Mutating a minibinder against a bacterial response regulatory domain

The binder covers a mostly helical patch on a bacterial response regulatory domain-containing protein, where exposed hydrophobic side chains lie beside loops carrying positive charge. All structures and binding effects here are model predictions, and experiments might show something different.

Target sequence: MDGKHVVLVGHCGPDSFILTHAVRSAVPDAHVSLNTDEKQLWQSPADLLLVNRVLDGWYEDDSGLRLIREARKRGVPAMLISNFPEAQTEAEQAGASPGFGKSEVRSDKARRAIRSALGLEESGDADA

Starting binder, 63 residues: SEEARKLALELLARPRKQGASREELFEMAKEMYEKYKDDKELADAIIEAYMIMLKAVGGDYND

Modelled complex:
């Protein structure tokens, strides 16, 4: 009923700041939080994970793609945050929603990707 | 708007000209953002200006 819960997984402070704005621009009432500890990641419900390609924090390893695969197994929607097209392809093959990189973070593509992954559709965005 | 972009760039330009570190730019951008976040156009412009200045300051560190 309330807003969607979007979790930023394994991002440094500056990237978390930029991504929080991107998520709220796409979904103004979203609840955005930062995860830096793998033990806590799966203990709270999340509607979407924005997973860094190289994780910053307390994780089993630094692989965002590993967490994408884990999210798929758990049925939690996720996307990879990376400028590398090959990494994005690998994430999508593992079941992730299409992601975006920091170079695209303020684009209409990124806004649509976030909304689509949350099931909010691409029907004219802010107007509809 | 163009006014919001000009203001955001002006507010962040002084620290860059003074050789501010990446950490100092981050803290200043956060303060500006929290101060103006209810103005969506200005909030977006602050993020844009921050990203521009971060690239200029940390261009050797971001690939």
């Amino acid at each position: 009923m309330d807003g969607k819960h979007v979790v930023l997984v394994g991002h440094c402070g500056p990237d978390s700041f930029i991504l929080t704005h991107a998520v709220r621009s796409a979904v103004p009432d979203a609840h955005v939080s930062l995860n830096t500890d793998e033990k806590q990641l799966w203990q709270s419900p999340a509607d979407l994970l924005l997973v860094n390609r190289v994780l910053d924090g307390w994780y089993e390893d630094d692989s965002g793609l590993r967490l994408i695969r884990e999210a798929r197994k758990r049925g939690v929607p996720a996307m990879l945050i990376s400028n590398f097209p090959e990494a994005q392809t690998e994430a999508e093959q593992a079941g992730a929603s299409p992601g975006f990189g920091k170079s695209e973070v303020r684009s209409d593509k990124a806004r649509r990707a976030i909304r689509s992954a949350l099931g909010l559709e691409e029907s004219g965005d802010a107007d509809a | 708007s163009e006014e919001a972009r000009k203001l955001a760039l002006e507010l962040l330009a002084r620290p860059r000209k003074q050789g501010a570190s990446r950490e100092e730019l981050f803290e200043m951008a956060k303060e500006m953002y929290e101060k103006y976040k209810d103005d969506k156009e200005l909030a977006d412009a602050i993020i844009e200006a921050y990203m521009i200045m971060l690239k200029a300051v940390g261009g050797d560190y971001n690939d």

The binder's second and third helices face the target's G13, P14, F17, I18 and H21, and the third also reaches V105 and R106. Each variant is built on the working design, the best so far, and compared with it.

For D44->Y with E48->S, predicted binding to the target is much weaker. Both original residues, on the third helix, form salt bridges with the target's R106, and D44 also hydrogen bonds to its H21. The variant has no reliable placement, plausibly because neither tyrosine nor serine can balance the arginine's charge.

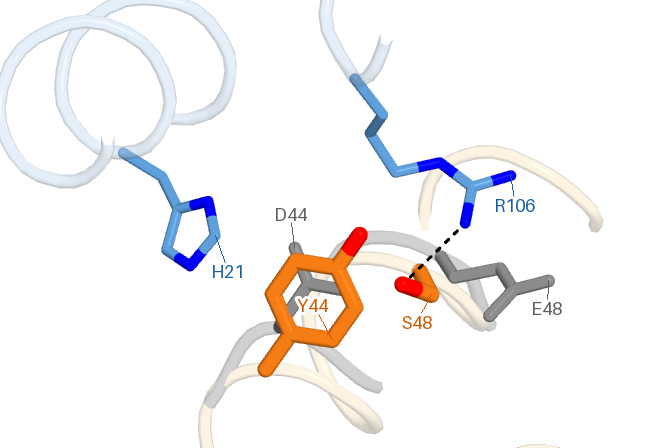
D44->Y and E48->S beside the target's H21 and R106, with old side chains gray, new ones orange and target residues blue. Each close-up shows one of several predicted models, with close polar atoms joined by dashes; the text follows the consensus of the predictions, so the two can differ.

The variant with E23->K and D44->G is predicted to be a far worse binder than the working design. E23, on the second helix, has no stable contact to lose. Glycine, however, removes the side chain linking the target's H21 and R106 and tends to destabilize helices, which may be why no clear binding mode emerges.

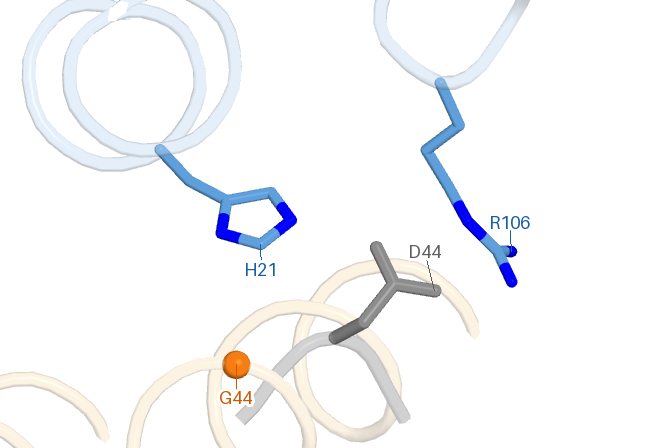
D44->G with the target's H21 and R106.

With D44->G and M51->D, the binder is expected to hold the target much more loosely. M51, on the third helix, lies against the target's I18, V105 and R106. Aspartate brings a charge to this largely greasy spot just as position 44 loses one, and the model cannot settle on a complex.

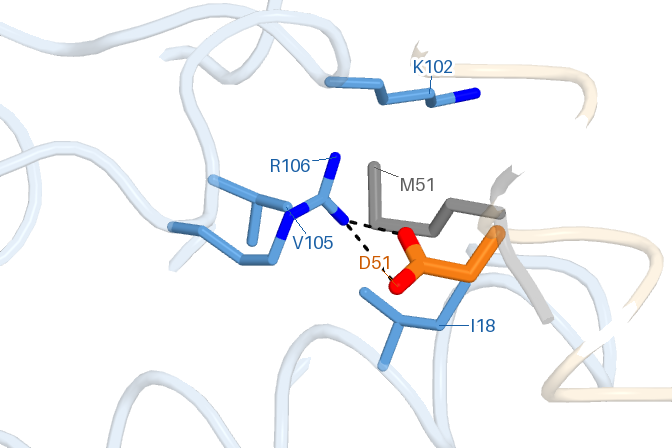
M51->D among the target's I18, K102, V105 and R106.

Grafting M51->D and N62->E onto the working design greatly loosens its predicted grip. N62, in the binder's tail, only grazes the target's K102. The placement is again uncertain, this time with D44 intact, which suggests that aspartate is a poor substitute for methionine's long nonpolar side chain.

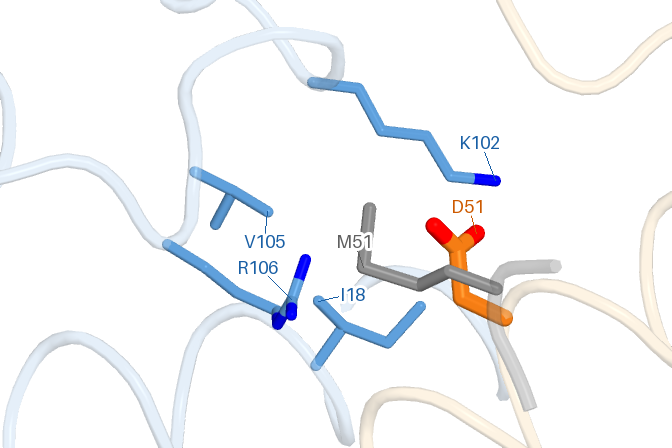
M51->D with the target's I18, K102, V105 and R106 around it.

If the binder takes F26->L and D44->G, its complex is predicted to form far less readily. F26, on the second helix, spreads its ring over the target's G13, P14 and F17, and leucine offers less flat surface. No dependable structure results, but D44->G accompanies other large losses, so the cost of leucine itself is unknown.

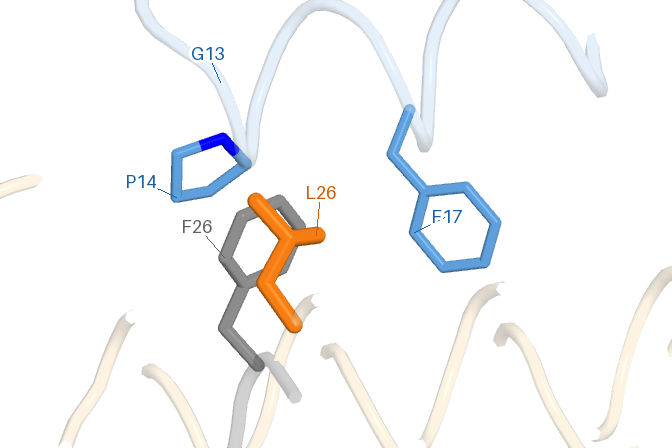
F26->L with the target's G13, P14 and F17.

For A43->D with I47->T, computed binding falls sharply. On the third helix, A43 just brushes the target's H21, while I47 rests on both F17 and H21. The variant's position on the target is unresolved. Threonine keeps isoleucine's branching but is smaller and more polar, and probably covers these rings less well.

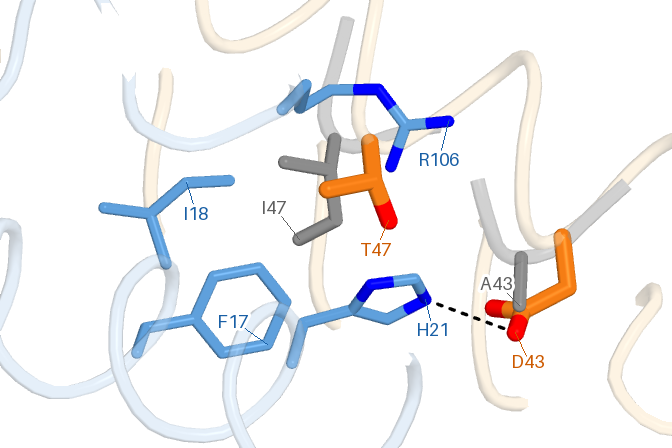
I47->T and A43->D near the target's F17, I18, H21 and R106.

The A29->V and I47->S variant is modelled as a much poorer binder than the working design. Both original residues touch the target's F17. Valine may crowd the ring from the second helix while serine leaves it exposed on the third, though without a trustworthy complex this remains an inference.

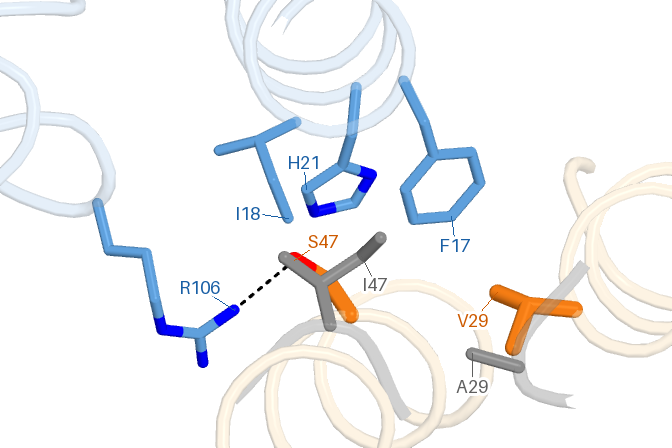
I47->S and A29->V near the target's F17, I18, H21 and R106.

With D44->N and E48->D, the binder is predicted to bind more loosely. N44 keeps the hydrogen bond to the target's H21 and touches R106, but cannot form a salt bridge, while the shorter D48 still does. The binder's K30 also loses contact with F17, and its M51 with R106. Keeping the hydrogen bond and one acid appears insufficient.

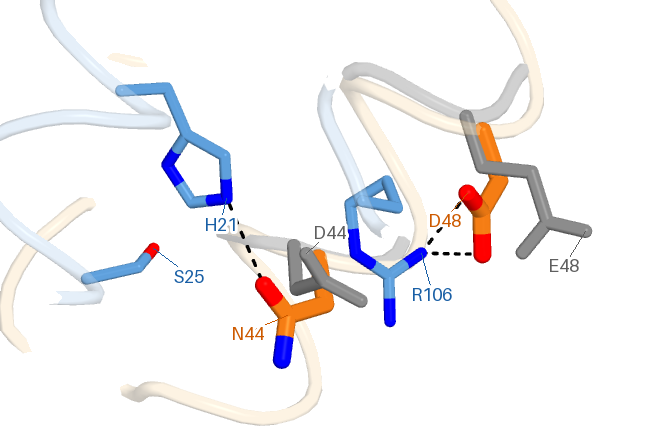
D44->N and E48->D with the target's H21, S25 and R106.

Introducing E48->Y and Y50->V weakens the modelled grip. Y48 lies against the target's R106 without the salt bridge. V50, on the third helix, retains the target's F17 and I18 but no longer reaches P14, which the binder's L54 now touches. The lost charge pair and the smaller side chain could each contribute.

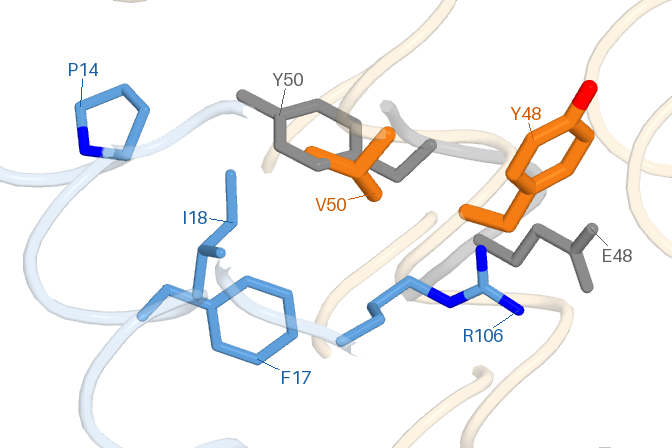
Y50->V and E48->Y with the target's P14, F17, I18 and R106.

If the binder takes L11->F and K40->E, the complex is expected to form more readily. Neither position, on the first and third helices respectively, makes a lasting target contact before or after, so contacts do not explain the gain. Glutamate near the start of a helix can stabilize it, which is one possibility. Both mutations enter the working design.

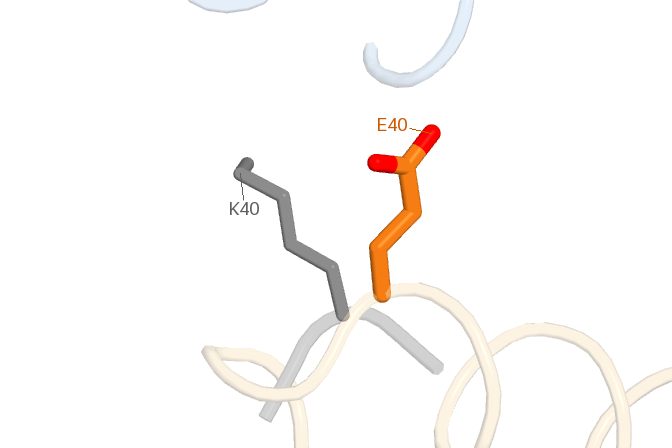
K40->E, with no target residue close enough to be drawn.

For K30->L with E48->D, predicted binding is far lower. K30, on the second helix, lays its side chain against the target's F17, and E48 pairs with R106. The model finds no convincing arrangement. Aspartate at 48 reached the arginine in an earlier variant, so shortening alone may not explain this result.

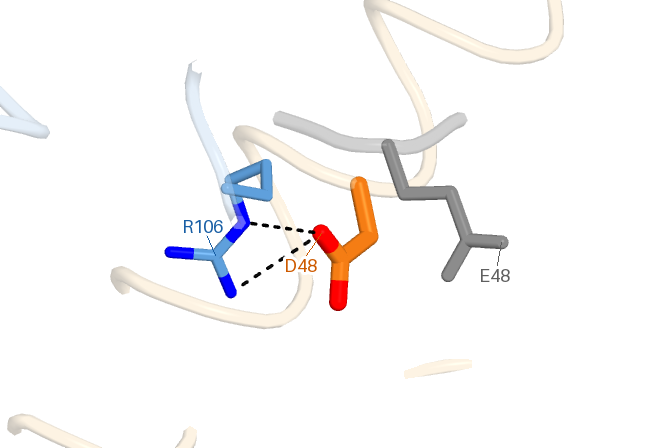
E48->D with the target's R106.

The K30->H and D63->N variant is computed to be a worse binder than the working design. H30 still touches the target's F17. In the working design, the terminal D63 forms a salt bridge with the target's R53, hydrogen bonds to S82 and N83, and lies against F84. N63 has only backbone hydrogen bonds with R53 and S82, suggesting that the side-chain charge helps hold the tail.

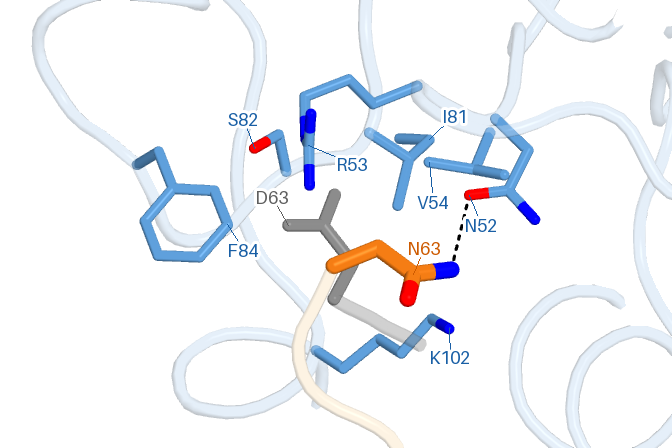
D63->N among target residues including R53, S82 and F84.

With P15->A and E24->A, the binder is predicted to bind more tightly. These positions, in its first and second helices, make no regular contact with the target in either form. Alanine suits a helix much better than proline, so a steadier fold is a possible cause, although the two effects cannot be separated. Both mutations are kept.

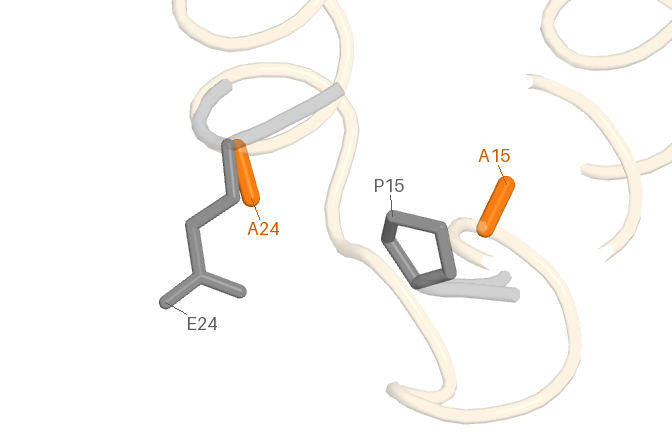
P15->A and E24->A, with the old binder laid onto the new pose and no target residue near enough to draw.

Grafting A43->T and D44->E onto the working design severely weakens its expected hold. T43, like alanine, only skims the target's H21, and E44 keeps the bonds to H21 and R106. The binder's Y50 gains a hydrogen bond to the backbone of the target's P14, while its Y61 leaves the target's D15 and K102. The longer acid may shift the binder, but these contacts hardly account for so large a drop.

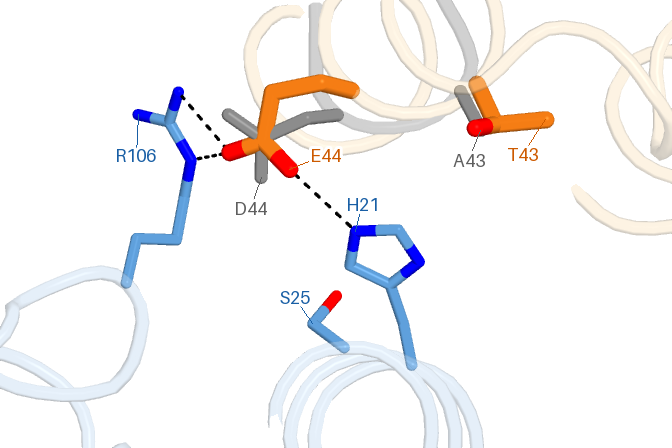
D44->E and A43->T with the target's H21, S25 and R106.

If the binder takes G58->D and Y61->I, the modelled complex forms more readily. Position 58, on the third helix, stays clear of the target. In the tail, Y61 touches the target's D15, I18 and K102, whereas I61 keeps only K102 of these and adds a backbone hydrogen bond with N83. The tail may sit better, or replacing glycine may firm up the helix. Both mutations are carried forward.

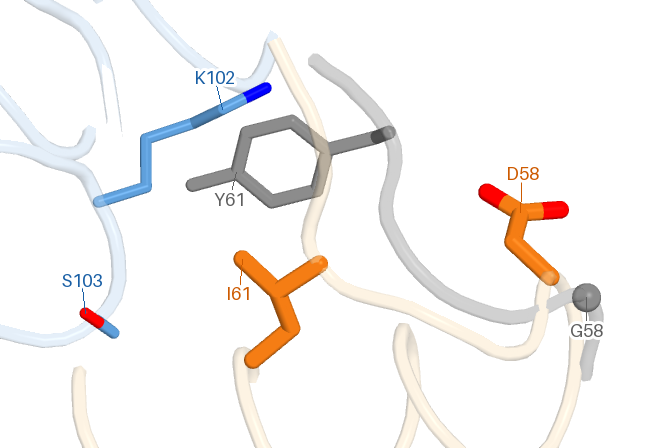
Y61->I and G58->D near the target's K102 and S103, with the old binder laid onto the new pose.

For D44->Q with D63->Q, predicted binding is much reduced. Glutamine can hydrogen bond but is neutral, so it cannot replace the salt bridge from D44 to the target's R106 or that from D63 to its R53. Losing both probably explains why the variant has no well-defined place on the target.

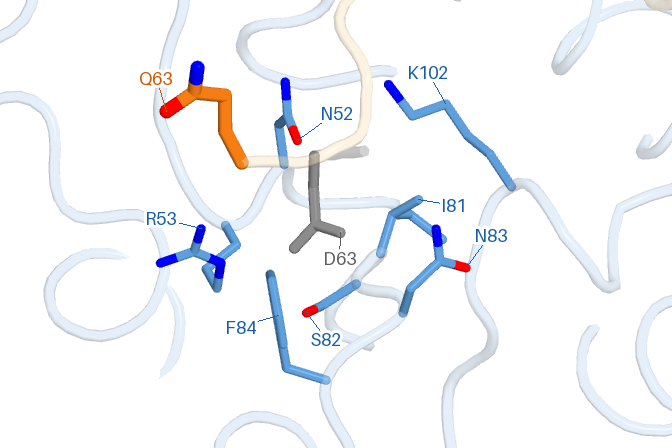
D63->Q near the target's R53, S82, N83 and F84, with the variant laid onto the earlier design's pose.

The best design overall carries L11->F, P15->A, E24->A, K40->E, G58->D and Y61->I. It is predicted to bind far better than the starting binder, with a confidently modelled interface. In this complex E40 hydrogen bonds to the target's S25, a contact not evident when that mutation was introduced.

Final sequence: SEEARKLALEFLARARKQGASREALFEMAKEMYEKYKDDEELADAIIEAYMIMLKAVDGDIND

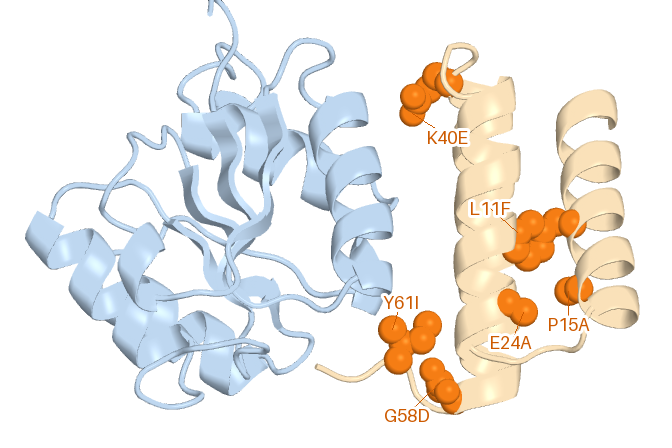
The whole final complex, with the target pale blue, the binder pale orange and side chains that differ from the start as orange spheres.

The predictions favor a binder that covers the target's P14, F17, I18 and V105 with large nonpolar or aromatic side chains: F26, I47, Y50 and M51. The binder's A29, K30 and Y33 complete the cover of F17, and Y33 hydrogen bonds to H21. Around this core they favor acids facing the target's arginines, with D44 and E48 at R106 and D63 at R53, and a tail whose I61 makes a backbone hydrogen bond with N83. Every replacement of D44, even glutamate, belongs to a variant with weaker predicted binding.

Because mutations come in pairs, these preferences are inferences for any single position. They argue against neutralizing or resizing the interface acids, putting small polar residues at 47, shrinking 50 or placing a charge at 51. The predicted gains come from leaving that core intact while changing its margins, the tail and the supporting helices.